A glycine, sitting in a loop just past a helix with no side chain to cover its backbone, was the most distinctive residue of this site. The target was an HTH cro/C1-type domain-containing protein from a termite gut metagenome, and the design was a 74-residue minibinder.

Target sequence: MKKGKKEIDLYISNVMTKKRLERGWTQTQIALYMGVSVVFINAVQNRNKPDHLNVYHINLLAEIFNCSPREFLPETPILEK

Starting binder: SGLTDEEIEIVVEAVRKYKNDPSFRKILSLVREADADLRRKLLIILLAVARDAIINGDETGIEDAAERAAKIVQ

Predicted starting complex, target first:
């Protein structure tokens, strides 16, 4: 099964990447803090892979970054074509 | 990070298993907040407690590890 990533899922991954870079953390570090593999972290950031951060991951990242889970979502819905 | 791939896997498994343990979460928060030099010391503690819990099945040291980690940060 080969599908690209939905735009909402890419948006959420981009928020994770931005917050990670603000703290100077590597991909290995965020993977370790989340209890997931580095392969998974790479996959959720790749627009060409369907892997995505789910609601559980968002809630966990909010704890890790000490922020509201709302910060991972856009203010308005992202429309797919 | 200075940890081997095997050591990282052990810590990752411990993080997954003990994500709701208050003492384990304390150790993780201290690691996340530390600068590079302090983080290296804290990772030694984290790895030791993760090995005991995951490999040896011994969870009795998690609270003591959190206390040691907190003292190192002071």
């Amino acid at each position: 099964m080969k599908k690209g990533k939905k735009e909402i899922d890419l948006y959420i991954s981009n928020v994770m990447t931005k917050k990670r870079l603000e703290r100077g953390w590597t991909q290995t570090q965020i993977a370790l803090y989340m209890g997931v593999s580095v392969v998974f972290i790479n996959a959720v950031q790749n627009r060409n892979k369907p892997d995505h951060l789910n609601v559980y991951h968002i809630n966990l990242l909010a704890e890790i970054f000490n922020c509201s889970p709302r910060e991972f979502l856009p203010e308005t819905p992202i429309l797919e074509k | 990070s200075g940890l081997t791939d095997e050591e990282i896997e052990i810590v990752v498994e411990a993080v997954r298993k003990y994500k709701n343990d208050p003492s384990f979460r304390k150790i993780l928060s201290l690691v996340r907040e530390a600068d590079a030099d302090l983080r290296r010391k804290l990772l030694i503690i984290l790895l030791a407690v993760a090995r005991d819990a995951i490999i040896n099945g011994d969870e009795t040291g998690i609270e003591d590890a959190a206390e040691r980690a907190a003292k190192i940060v002071q």

All structures and effects on binding here were computed by a structure prediction model, not measured. Each step changed the parent, meaning the best binder up to that point.

## Step 1: K19R

The binder's K19, in a loop, rested against target Y56. With K19R, the modelled complex seemed far more tightly bound, and this variant became the parent. Arginine kept that contact, reached target L60, and hydrogen-bonded to Y56 and the M34 backbone. Its broad guanidinium group probably bridged partners that lysine's single amine could not.

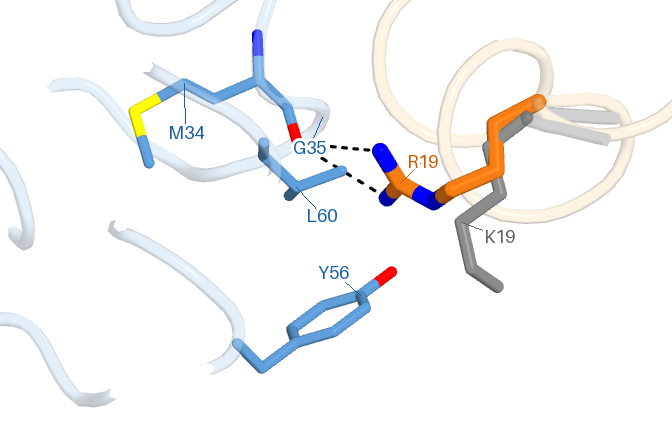
K19R beside target M34, G35, Y56 and L60, with the old side chain gray, the new one orange and target residues blue. Here and below, any dashes link polar atoms that lie close in one sampled model; some don't hold up in repeat predictions, and the text doesn't count them.

## Step 2: V15A

In the binder's first helix, V15 lay against target G35. In the prediction, V15A appeared to compromise binding severely and was dropped. Alanine only grazed target L32 and G35, and binder R16 traded its hydrogen bond to the G35 backbone for simple contact. A methyl group was probably too small to cover the glycine.

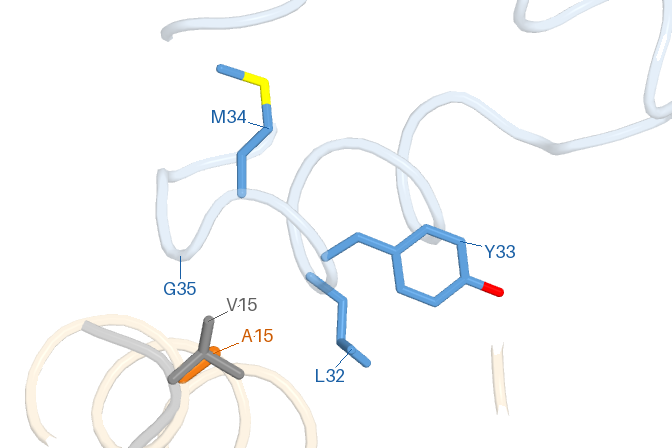
V15A beside target L32, Y33, M34 and G35.

## Step 3: R16Q

Binder R16, also in the first helix, hydrogen-bonded to the backbone of target G35. For the R16Q variant, the predicted strength of binding shrank, so the parent stood. Glutamine kept the bond and also leaned on G35, leaving the loss unexplained by contacts. Arginine's charge or length may have mattered.

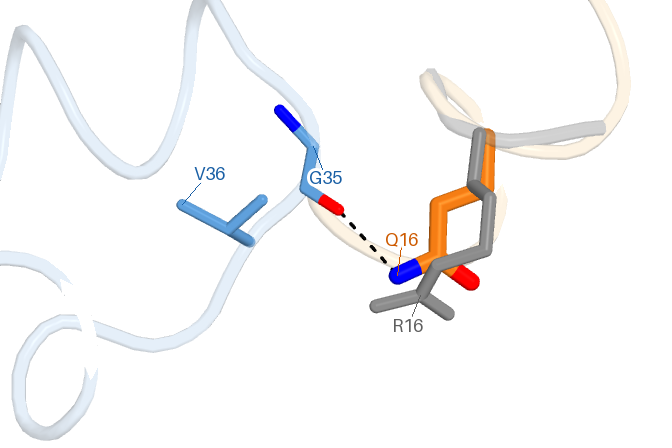
R16Q beside target G35 and V36.

## Step 4: R16Y

Tyrosine next replaced the arginine bonded to target G35. With R16Y in place, the target was predicted to be engaged far worse than by the parent, and R16 stayed. The ring merely brushed target G35 and Y56, while binder R19 lost its hold on the M34 backbone and L60. The bulky ring may have disturbed that neighbouring anchor.

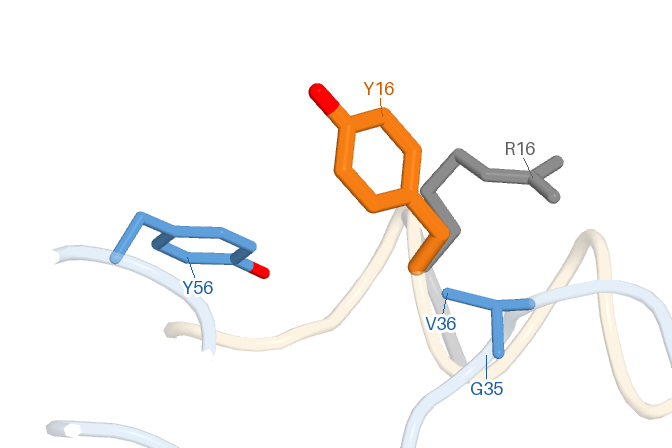
R16Y with target G35, V36 and Y56.

## Step 5: R19E and L28I

Binder R19 bonded to target M34 and Y56 and touched L60, while L28, in the binder's second helix, skimmed target L32 and Y33. The affinity of the variant with R19E and L28I was estimated to be far lower than the parent's, and neither change was kept. The model could not place this binder reliably. Glutamate cannot donate arginine's hydrogen bonds, a plausible cause, but the changes were not tested separately.

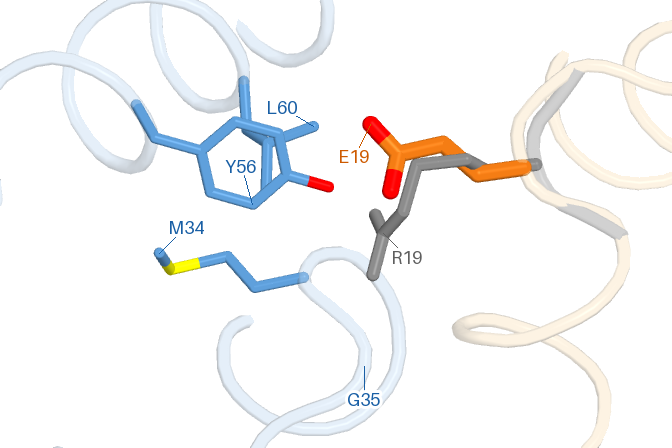
R19E, laid onto the parent's pose, with target M34, G35, Y56 and L60.

## Step 6: R32M

In the parent's second helix, R32 lay against target W25, Y33 and I64. Given R32M, the binder was expected to bind about as before, so the parent was retained. Methionine touched the same residues, and binder R19 swapped its hydrogen bond to target Y56 for one to the Y33 backbone. Methionine probably stood in for arginine's nonpolar stem, suggesting that the charge was dispensable.

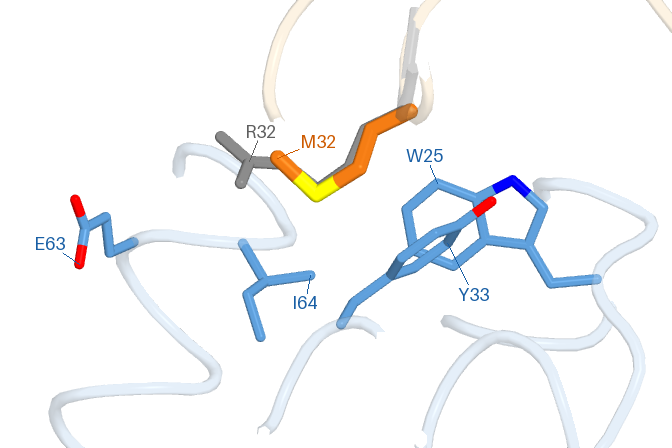
R32M with target W25, Y33, E63 and I64.

## Step 7: V15S

Serine replaced the binder's valine over target G35. With V15S, the modelled complex seemed more loosely bound, and valine stayed. Serine hydrogen-bonded to the backbone of target L32, but binder R16 lost its bond to G35 and only leaned there. The new bond may have partly offset the lost bulk, making serine less costly than alanine.

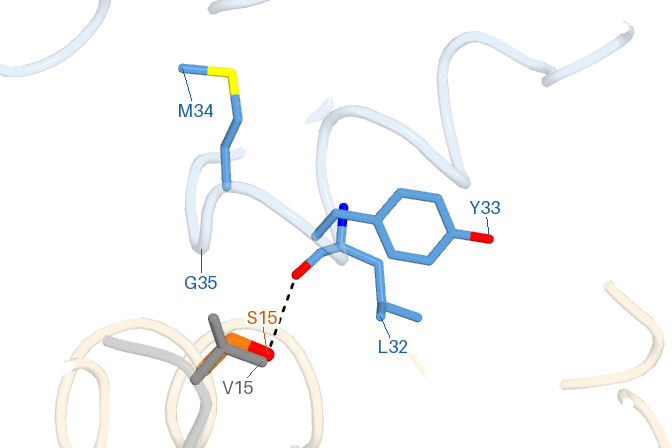
V15S beside target L32, Y33, M34 and G35.

## Step 8: R32H

Histidine was tried where binder R32 met target W25, Y33 and I64. By the computation, R32H appeared to weaken binding sharply and was discarded. Histidine still touched Y33 and I64 but no longer W25. A short, rigid ring probably followed this hydrophobic surface less well than a flexible chain.

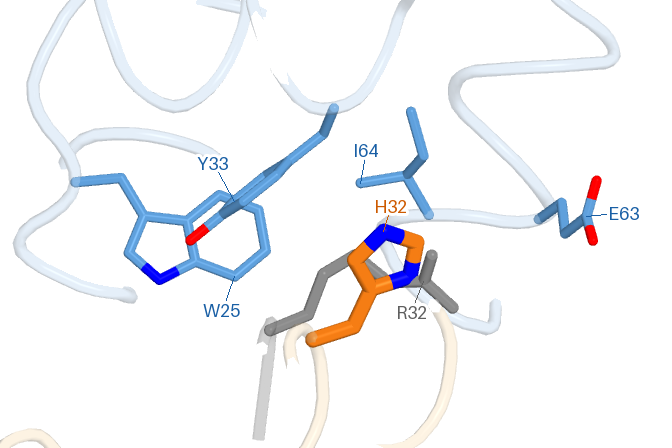
R32H with target W25, Y33, E63 and I64.

## Step 9: R19M

Binder R19 combined hydrogen bonds to target M34 and Y56 with packing against Y56 and L60. For the R19M variant, computed binding strength fell steeply, and arginine remained. Methionine retained only the L60 contact. A long nonpolar chain apparently could not replace a charged tip that donated hydrogen bonds.

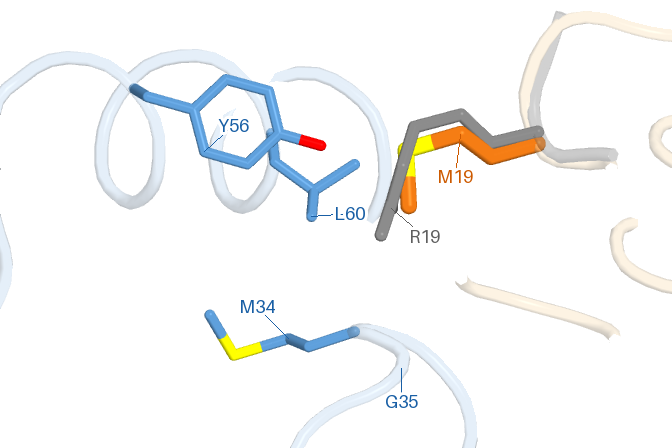
R19M with target M34, G35, Y56 and L60.

## Step 10: R16H

This change returned to binder R16 and its bond to the target's G35 backbone. With R16H in place, the model had the target engaged less well than by the parent, which was kept. Histidine touched G35 without bonding, and binder R19 slipped off target L60. As with glutamine and tyrosine, losing a long, positive side chain may have been the cost.

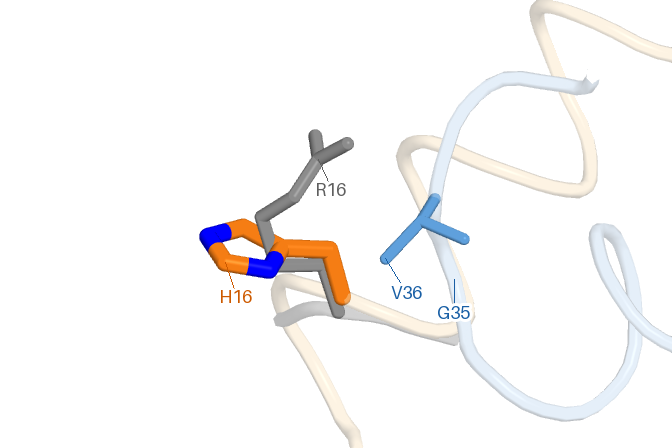
R16H beside target G35 and V36.

## Step 11: V15R

Arginine took the place of the binder's compact valine against target G35. The V15R variant's affinity was estimated to be far below the parent's, and it was set aside. No dependable bound arrangement emerged, so its contacts could not be read. There was probably too little room for a long, charged side chain so near the target's backbone.

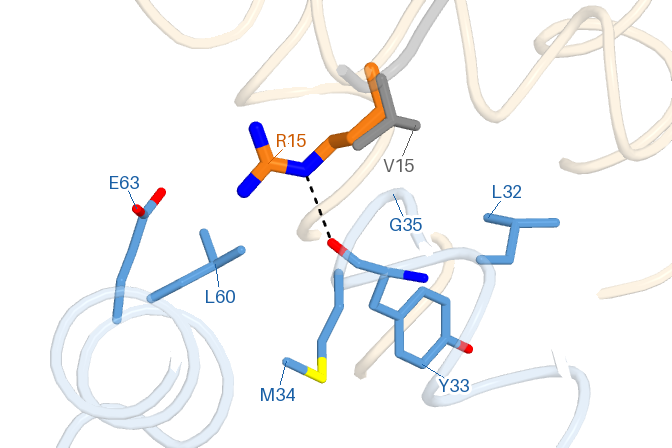
V15R with target L32, Y33, M34, G35, L60 and E63.

## Step 12: R32Q

Glutamine replaced binder R32 on the patch formed by target W25, Y33 and I64. Given R32Q, the binder was predicted to bind much as the parent did, and the change was not adopted. Glutamine kept W25 and Y33 but let go of I64. A flexible chain reaching both aromatic rings seemed enough to match arginine.

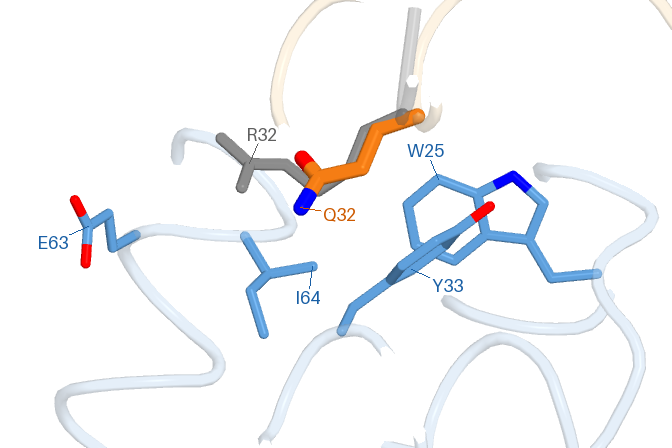
R32Q with target W25, Y33, E63 and I64.

## Step 13: R19V

Valine was put in the binder's loop, where R19 reached target M34, Y56 and L60. With R19V, the predicted complex seemed far more loosely bound, leaving the parent unchanged. The model found no convincing placement for the binder. Valine presumably lacked both the reach and the hydrogen-bond donors used here.

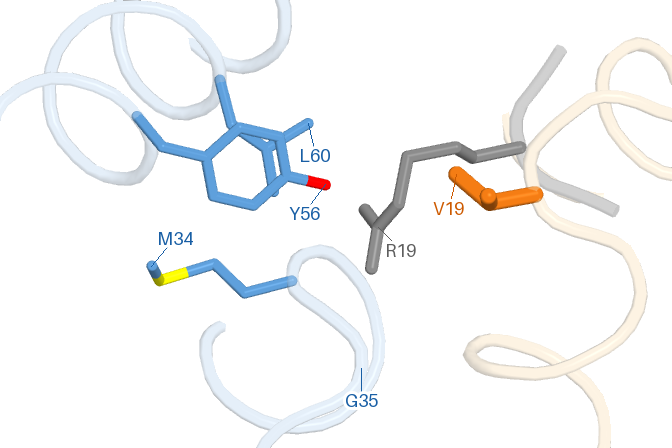
R19V with target M34, G35, Y56 and L60.

## Step 14: R32I

Isoleucine was tried for binder R32, which still lay on target W25, Y33 and I64. In the prediction, R32I appeared to boost binding, and it joined K19R in the parent. Isoleucine sat against W25 and Y33, and R39, in the binder's third helix, gained a hydrogen bond to Y33. Binder R19 moved a bond from Y56 to the Y33 backbone, as it had without benefit under R32M. A compact hydrophobic group may have suited the rings while letting R39 approach.

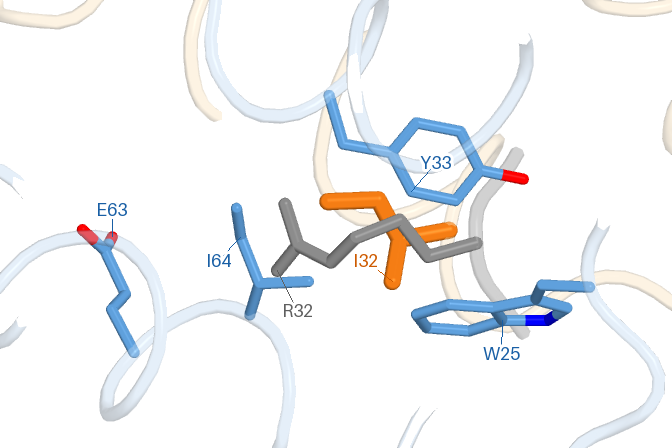
R32I with target W25, Y33, E63 and I64.

## Step 15: V15Y

In the new parent, V15 still covered target G35. For the V15Y variant, the expected strength of binding dropped greatly, and the change was rejected. The binder could not be positioned with confidence. Like arginine, tyrosine was probably too large to let the helix lie close to the glycine.

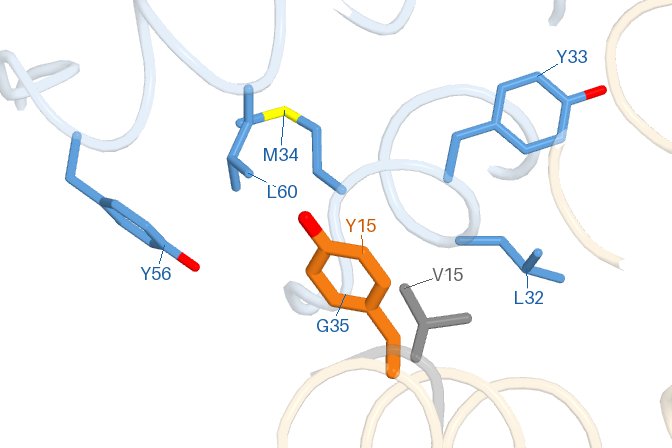
V15Y, laid onto the parent's pose, with target L32, Y33, M34, G35, Y56 and L60.

## Step 16: V12L and L28K

The binder's V12, in the first helix, touched target L32, G35 and V36, and its L28 rested on target Y33. With V12L and L28K in place, predicted engagement was worse than the parent's, and both were dropped. L12 kept valine's partners, while K28 bonded to the Y33 backbone. Binder R19 gave up that backbone for target Y56, binder R16 gained packing against G35, and binder I8 left target T28. Lysine may have displaced R19, but neither change could be blamed alone.

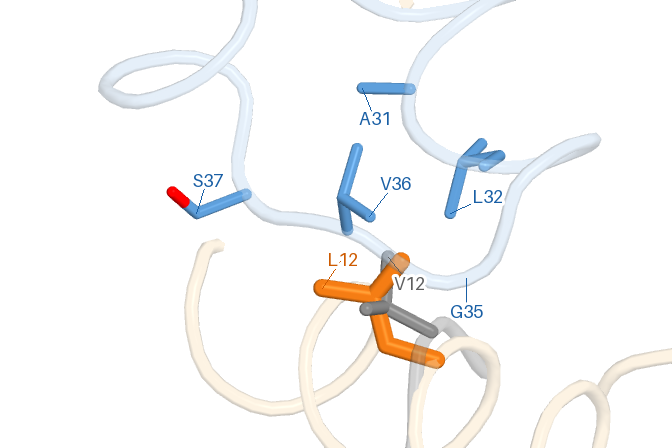
V12L with target A31, L32, G35, V36 and S37.

## Step 17: I32L

Binder I32, against target W25 and Y33, was exchanged for its isomer. Given I32L, the binder was expected to bind far worse, so isoleucine stayed. Leucine touched both rings and added target I64, so the contacts did not explain the loss. Shape may have mattered, since leucine, like histidine, branches one carbon farther from the backbone than isoleucine.

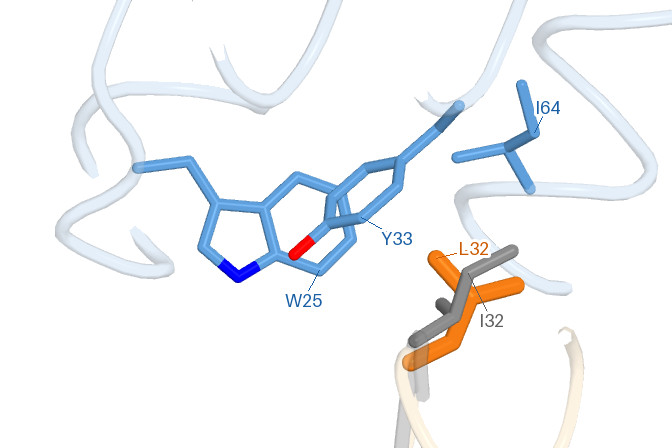
I32L with target W25, Y33 and I64.

## Step 18: V12I and E67R

Binder V12 met target L32, G35 and V36, whereas E67, in the binder's fourth helix, had no lasting target contact. The affinity of the variant with V12I and E67R was estimated to be higher than the parent's, and both were carried forward. I12 kept the same partners, and R67 likewise made no consistent contact. Fuller packing or a change in overall charge might have helped, but the contacts did not say, and neither change was isolated.

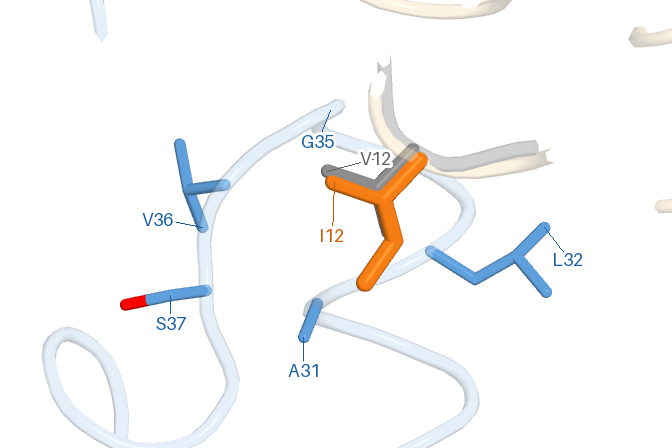
V12I with target A31, L32, G35, V36 and S37.

## The design and its lessons

The best design came from step 18 and carried V12I, K19R, R32I and E67R. It was predicted to bind far better than the starting binder, through a confidently modelled interface.

Final binder: SGLTDEEIEIVIEAVRKYRNDPSFRKILSLVIEADADLRRKLLIILLAVARDAIINGDETGIEDAARRAAKIVQ

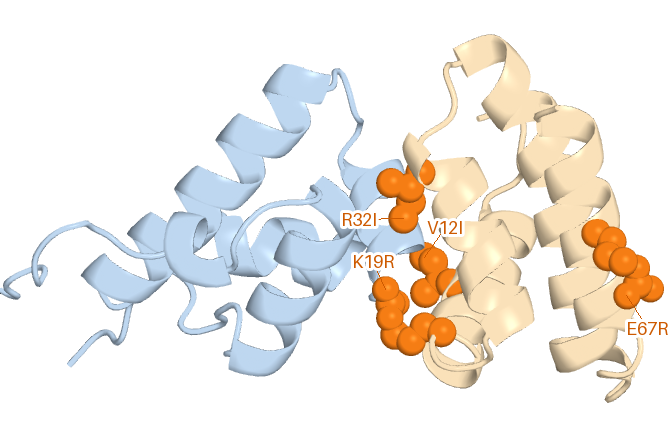
The whole final complex, with the target pale blue, the binder pale orange and side chains that differ from the start as orange spheres.

Along the binder's first helix, the predictions favored compact hydrophobic side chains around target G35. Position 15 did best with valine, since smaller residues weakened predicted binding and much larger ones left no reliable pose. Position 12 held valine or isoleucine against target L32, G35 and V36, while binder I8 and V11, never varied, met target T28 and L32. Arginine outperformed every replacement at 16, although it was not among the final design's contacts.

On the target's W25, Y33 and I64 patch, the predictions favored isoleucine at binder position 32, tolerated arginine, methionine and glutamine, and strongly disfavored leucine and histidine. Binder L28 and R39 also met target Y33, and binder R25 formed a salt bridge with target E63, though none was tested alone.

Above all, the predictions favored arginine at binder position 19, hydrogen-bonding to the target's Y33 and M34 backbone while lying against L60. The replacements to avoid there were nonpolar side chains and, on less direct evidence, acidic ones.